The target was a DUF4242 domain-containing protein from Halobacteria.

Target sequence: MSDTNDYLILRELPEPITEDELDAAAEASGEALSELREEGVDIRWVDSEVLTDDDGGIVGTFCHYEAENEDAVREHADRAELPATKVTRRGEPLSGE

Starting nanobody, numbered sequentially along the chain: QVQLVESGGGLVQAGGSLRLSCAASGFTFPPTRLHWYRQAPGKEREWVAAINLESGKAHYADSVKGRFTISRDNAKNTVYLQMNSLKPEDTAVYYCNVRVRIRQLLFERYWGQGTQVTVSS

Computed backbone of the complex, before any changes:
Amino acid sequence: MSDTNDYLILRELPEPITEDELDAAAEASGEALSELREEGVDIRWVDSEVLTDDDGGIVGTFCHYEAENEDAVREHADRAELPATKVTRRGEPLSGE
Amino acid sequence: QVQLVESGGGLVQAGGSLRLSCAASGFTFPPTRLHWYRQAPGKEREWVAAINLESGKAHYADSVKGRFTISRDNAKNTVYLQMNSLKPEDTAVYYCNVRVRIRQLLFERYWGQGTQVTVSS
């Protein structure tokens, strides 16, 4: 069983981007993950939410990663050239319906 | 126009060494990272090594770690891949690759033409 933690990452963008830009970012993210895994770093993308403004423009993402530590998450962002505006541990989910 | 030119490939016996070069020109803004990839016939292209051109920090795939060294000469806009203790499984076409930022998260990729490395047993 790997020793990983769950992290949430807010990525804020100063200007809205297109879906093509988001696709390019996803590709860069995947390449950075592959590099890190080839170096033996335990890191995995779990899920991401796309953040939009009132006009539907893409202004960021809110991502969930499993990683051995926060440094791995920040190194991933650096290699992928993605913002890591805030990185924090993911706690227990709130319940309710 | 942006160009990447690899050189230094060749035929070498197992246990030997080669030094590859990737010369870059035509960039308005220099890229921040340069990657080496390789592709053997009939296989997927695989990542080999990378260097951050601002800090000089290098990273290597486990399969080449300890045998290959990536370095830079920013004055010559050239990146080198020193390949030691070569094995037949290192046989491939080696490519250098960079991304140049166009917008926030949009990059344009540039690839060199590749240089053949053949390692005989």

Every structure and binding outcome here is a prediction, with no measurement behind it.

The first design made the binder edits His59Pro/Phe107Glu. His59, in CDR2, had touched the target's Glu39 and hydrogen-bonded to its Arg79, while Phe107, in CDR3, had rested against target Glu81. My read on the prediction: probably a loss in affinity. The variant could not be placed reliably on the target, so contacts offered no explanation. The starting nanobody remained the working design.

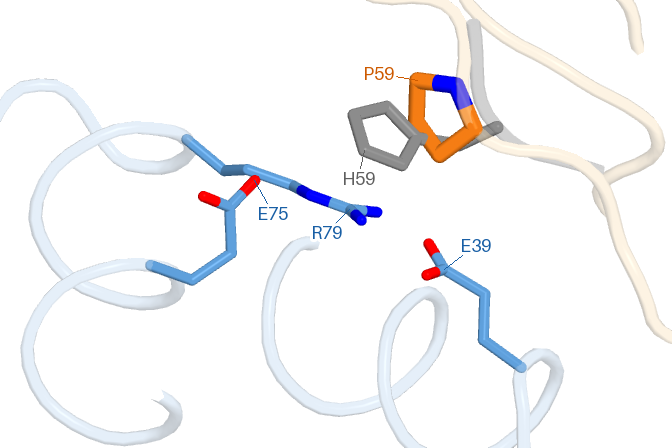
His59Pro near target Glu39, Glu75 and Arg79, with the old side chain gray, the new one orange and target residues blue. Each close-up shows one of several predicted models, with close polar atoms joined by dashes; the text counts only contacts that most of the models share.

Arg33Tyr changed a CDR1 arginine that had touched target Asp78 and Arg79, salt-bridging the aspartate and hydrogen-bonding to its backbone. The variant's affinity was estimated to be higher, and it became the working design. Tyrosine lay against both residues and hydrogen-bonded to Asp78, suggesting that an aromatic ring suited this patch better than a flexible, charged chain.

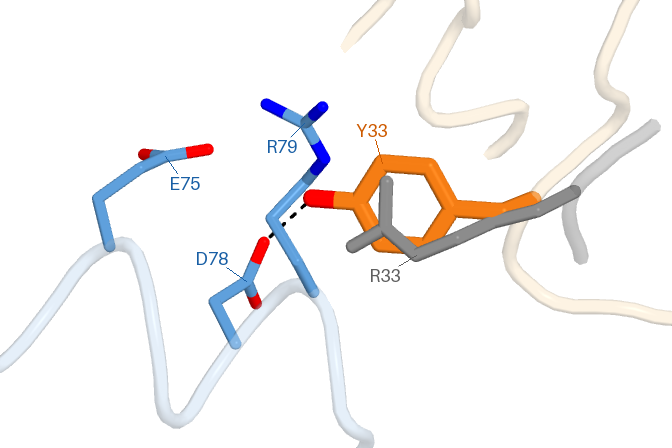
Arg33Tyr beside target Glu75, Asp78 and Arg79.

Next came Asn52Thr/Gln104Arg. Asn52, in CDR2, had only grazed target Asp78. Gln104, in CDR3, had nestled against the target's Pro14, Glu15 and Ile17 loop, hydrogen-bonding to the Glu15 backbone. The resulting binder was predicted to grip far less firmly than the working design. Thr52 made no lasting contact, Arg104 merely brushed Ile17, and the binder lost Tyr33's packing against Asp78 and His59's hydrogen bond to target Glu75. Letting go of the loop plausibly contributed.

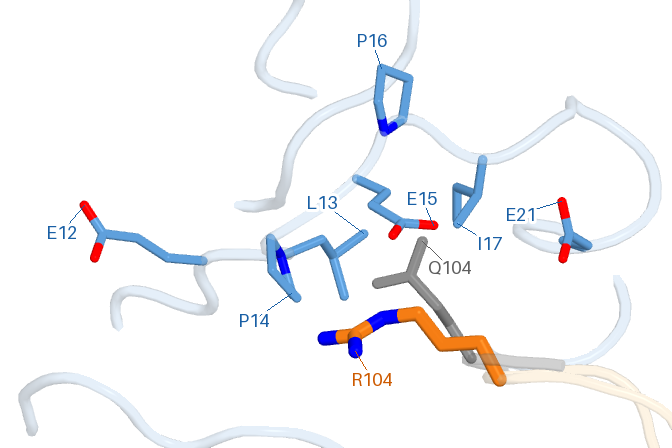
Gln104Arg beside target Pro14, Glu15 and Ile17.

Arg99Leu replaced a CDR3 arginine that had hydrogen-bonded to the target's Arg79 backbone and salt-bridged Glu81. In predicted binding, the advantage went to the working design by a wide margin. No dependable model of the complex emerged, but leucine can make neither polar interaction, a likely reason for the loss.

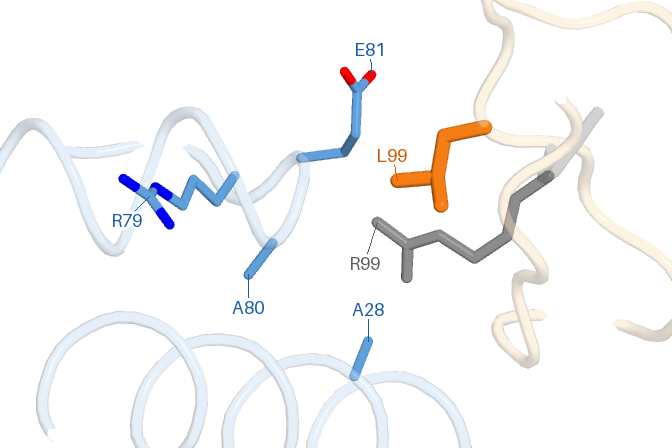
Arg99Leu near target Ala28, Arg79, Ala80 and Glu81.

Tyr33Arg/Gln104Glu changed the tyrosine lying over target Asp78 and Arg79 along with the glutamine holding the Pro14 loop. I read the prediction as a probable large loss in affinity. Arg33 regained its salt bridge, while Glu104 touched only Pro14. Arginine had already fared worse at 33, and glutamate may have added to the cost, since its charged side chain cannot donate a hydrogen bond and sat near the target's acidic Glu15.

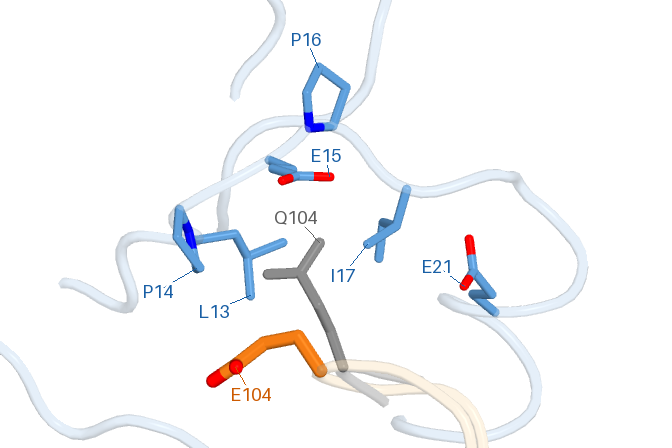
Gln104Glu beside target Pro14, Glu15 and Ile17.

In Asn52His/Leu105Lys, the asparagine at the edge of target Asp78 changed together with a CDR3 leucine tucked among target Leu13, Ala25 and Leu82. Affinity was estimated to be far below that of the working design, and the binding arrangement was uncertain. Putting a charge into that hydrophobic patch was a plausible cause, though the edits were not separated.

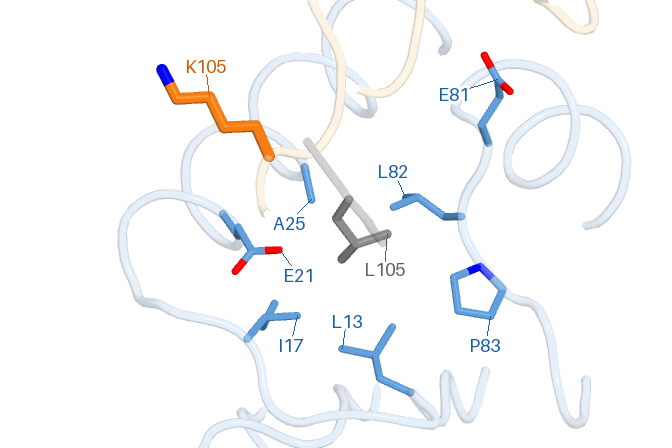
Leu105Lys, with the variant overlaid on the earlier design's pose, near target Leu13, Ala25 and Leu82.

Thr32Ile/Tyr33Arg altered CDR1 neighbors that had hydrogen-bonded to target Glu81 and Asp78, respectively. This yielded a binder expected to hold on much less firmly than the working design. Arg33 resumed its original contacts, and Ile32 scarcely reached Glu81. Losing threonine's hydroxyl probably compounded the loss of the ring.

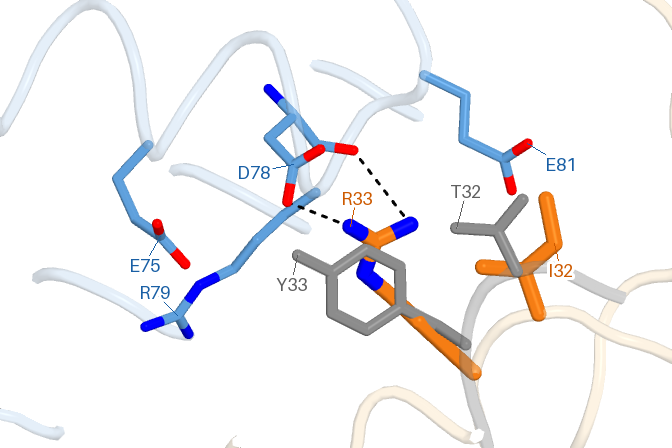
Thr32Ile/Tyr33Arg beside target Glu75, Asp78, Arg79 and Glu81.

Tyr33Arg/Ala58Thr again replaced the tyrosine on target Asp78 and Arg79, this time with an edit to a CDR2 alanine that had no regular contact. The computed comparison favored the working design. Arg33 hydrogen-bonded to the Asp78 backbone and touched Glu81, Thr58 stayed off the interface, and binder Arg99 gained a salt bridge to target Glu31. The missing ring seemed the simplest explanation.

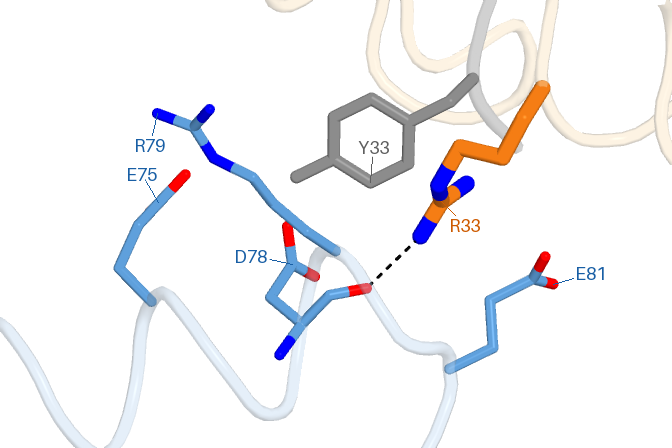
Tyr33Arg near target Asp78, Arg79 and Glu81.

Asn52Thr then appeared alone, changing the residue that had skimmed target Asp78. My read on this prediction: probably no real difference, and the edit was not kept. Thr52 had no persistent contact. Binder Tyr33 shifted its hydrogen bond to the Asp78 backbone and reached Glu81, while His59 lost its bond to target Glu75. The tie pointed to Gln104Arg as the main liability in their earlier pairing.

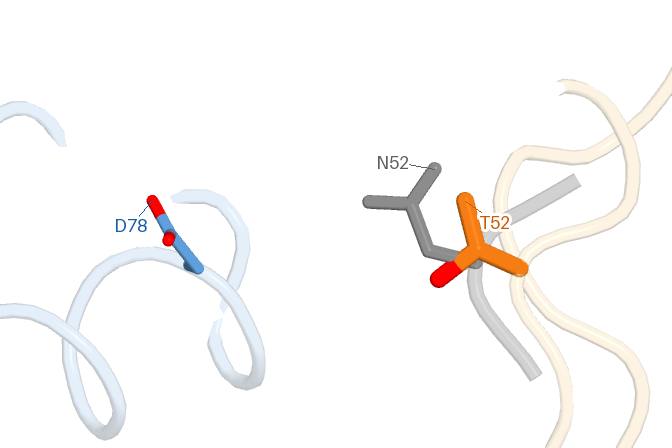
Asn52Thr next to target Asp78.

Phe29His/Tyr33Trp changed two CDR1 residues: a phenylalanine with no sustained target contact, and the tyrosine against target Asp78 and Arg79. Affinity was estimated to exceed that of the working design, and both edits were carried forward. Trp33 spread across Asp78, Arg79 and Glu81 and hydrogen-bonded to the Asp78 backbone, while His29 remained uninvolved at the interface. The broader ring was the likelier contributor, although neither edit was tested alone.

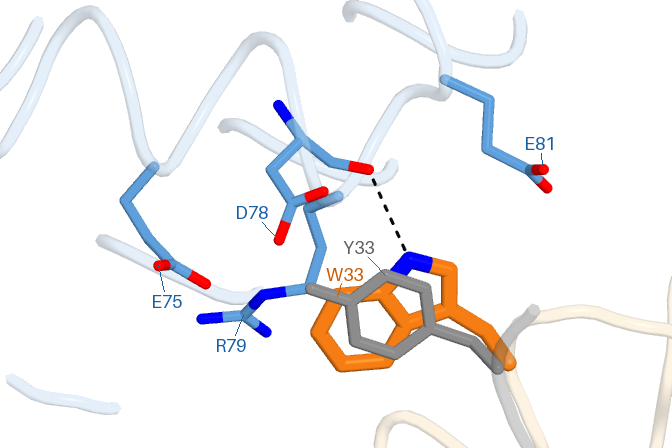
Tyr33Trp beside target Glu75, Asp78, Arg79 and Glu81.

Arg99Lys/Gln104Tyr swapped the arginine bound to target Arg79 and Glu81 and the glutamine bound to the Glu15 backbone. The modelled grip was far weaker than the new working design's. Lys99 only brushed target Ala28, Glu31 and Glu81. Tyr104 met target Leu13 and Pro14 without the backbone bond, and binder Leu105 traded target Leu82 for Ile17. Positive charge alone apparently did not reproduce arginine's contacts, though either edit could have driven the loss.

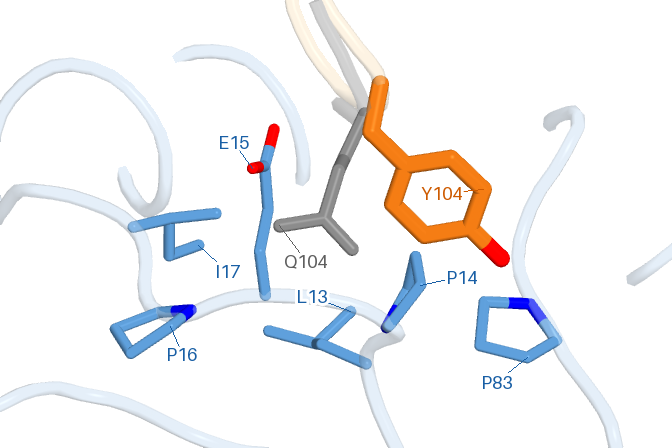
Gln104Tyr near target Leu13, Pro14, Glu15 and Ile17.

Asn52Arg/Gln104Gly lengthened the residue just reaching target Asp78 and removed the side chain lying along the Pro14 loop. Against the working design, predicted binding was a tie, and neither edit was kept. Arg52 pressed against Asp78 and salt-bridged it, while Gly104 only grazed target Glu21. Binder Thr32 gained a hydrogen bond to Glu81, Leu105 gained a backbone hydrogen bond to Glu21, and Arg103 lost its salt bridge to that same glutamate. The new interactions may have offset the missing glutamine.

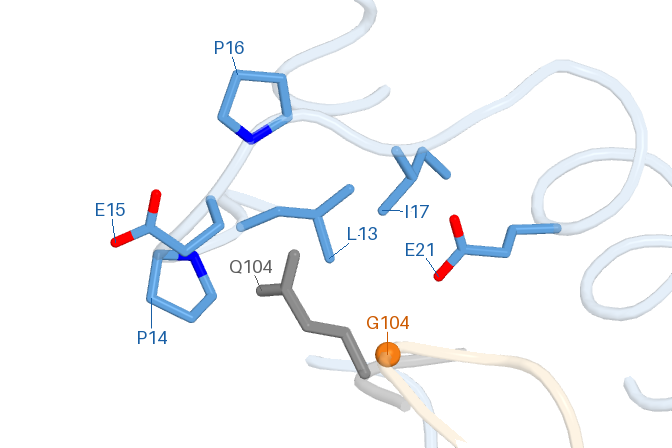
Gln104Gly near target Pro14, Glu15, Ile17 and Glu21.

Arg101Phe replaced another CDR3 arginine that had salt-bridged target Glu81. I took the computed result as a probable loss in affinity. Phe101 still touched Glu81 but could not pair with its charge, which likely mattered. Other contacts shifted too: binder Arg99 and Arg109 gained salt bridges to target Glu31 and Glu27, Phe107 moved from Glu81 to Ala24, and Gln104 and Leu105 lost packing against target Glu15 and Leu82.

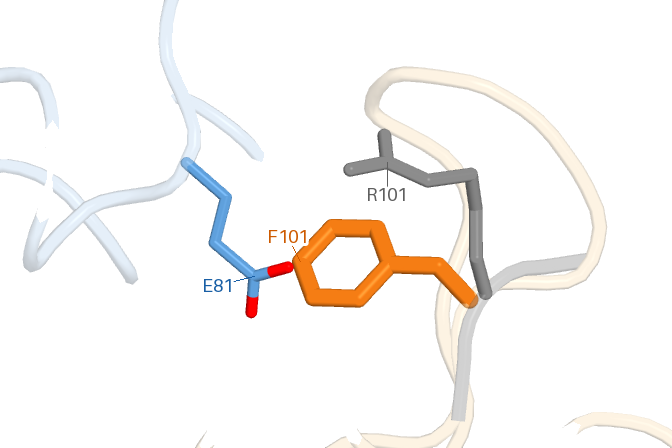
Arg101Phe next to target Glu81.

Leu106Glu/Phe107Leu edited CDR3 residues that had leaned on target Glu21 and Glu81, respectively. This design's affinity was estimated to be far lower than the working design's. Glu106 touched target Ala24, and Leu107 met Ala28, Ala80 and Glu81. Binder Trp33 exchanged its packing against Asp78 and Glu81 for Glu75, and Arg99 gained a salt bridge to target Glu35. An added negative charge facing an acidic helix may have unsettled the fit, as may losing the phenyl ring.

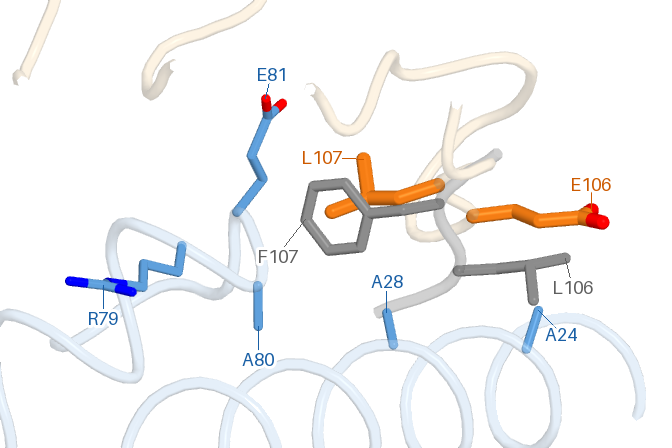
Leu106Glu/Phe107Leu, with the old binder overlaid on the new pose, near target Ala24, Ala28, Ala80 and Glu81.

Leu105Phe/Arg109Ser changed the leucine in the target's Leu13, Ala25 and Leu82 patch and a CDR3 arginine paired with target Glu31. It gave a binder predicted to grip much less firmly than the working design. Phe105 kept the patch and added target Pro83, but Ser109 made no stable contact. Binder Arg99 turned to Glu31, abandoning Arg79 and Glu81. Those polar losses looked the likelier cause, though the bulkier ring could not be ruled out.

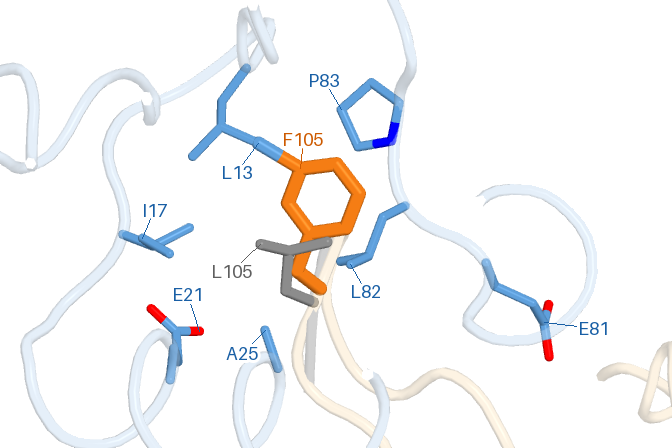
Leu105Phe among target Leu13, Ala25, Leu82 and Pro83.

Arg99His shortened the side chain that had linked the target's Arg79 backbone and Glu81. Predicted binding strongly favored the working design. His99 hydrogen-bonded to Glu81 but lacked the salt bridge and backbone bond. New contacts from binder Thr32 to Glu81 and from Phe107 to target Ala28 evidently did not compensate. As with leucine and lysine, arginine's long reach and forked, charged tip seemed hard to replace.

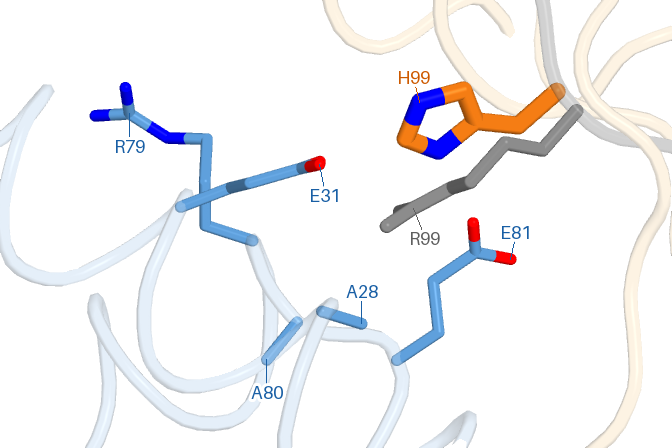
Arg99His near target Ala28, Glu31, Arg79 and Glu81.

The best design overall carried Phe29His/Arg33Trp relative to the start. It was predicted to bind far better than the starting nanobody, with moderate confidence in its modelled interface.

Final sequence: QVQLVESGGGLVQAGGSLRLSCAASGFTHPPTWLHWYRQAPGKEREWVAAINLESGKAHYADSVKGRFTISRDNAKNTVYLQMNSLKPEDTAVYYCNVRVRIRQLLFERYWGQGTQVTVSS

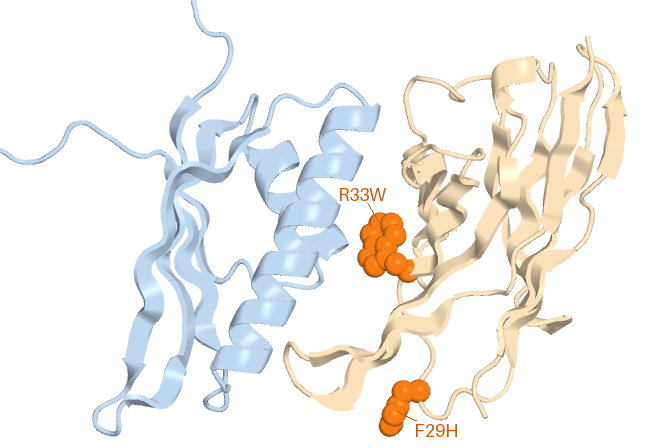
The final complex, with the target pale blue, the binder pale orange and the changed side chains, His29 and Trp33, as orange spheres.

For this acidic target, the predictions favored a broad aromatic side chain that can donate a hydrogen bond at binder position 33, covering target Asp78 and Arg79. They also favored arginines at 99 and 101, facing Glu81. Paired edits gave less direct support to Thr32 near Glu81, Arg109 opposite Glu31, and hydrophobic residues at 105 to 107, with Leu105 in the target's Leu13, Ala25 and Leu82 patch. Glutamine suited position 104 by holding the Pro14 loop, although glycine there tied when accompanied by Arg52.

The predictions argued against replacing either Arg99 or Arg101 and against returning arginine to 33. They also disfavored the designs that put a charge at 104 to 107, one of which carried proline at 59 as well. Positive charge appeared useful where it could reach a particular partner, but at position 33 even a salt bridge was outdone by a well-placed ring.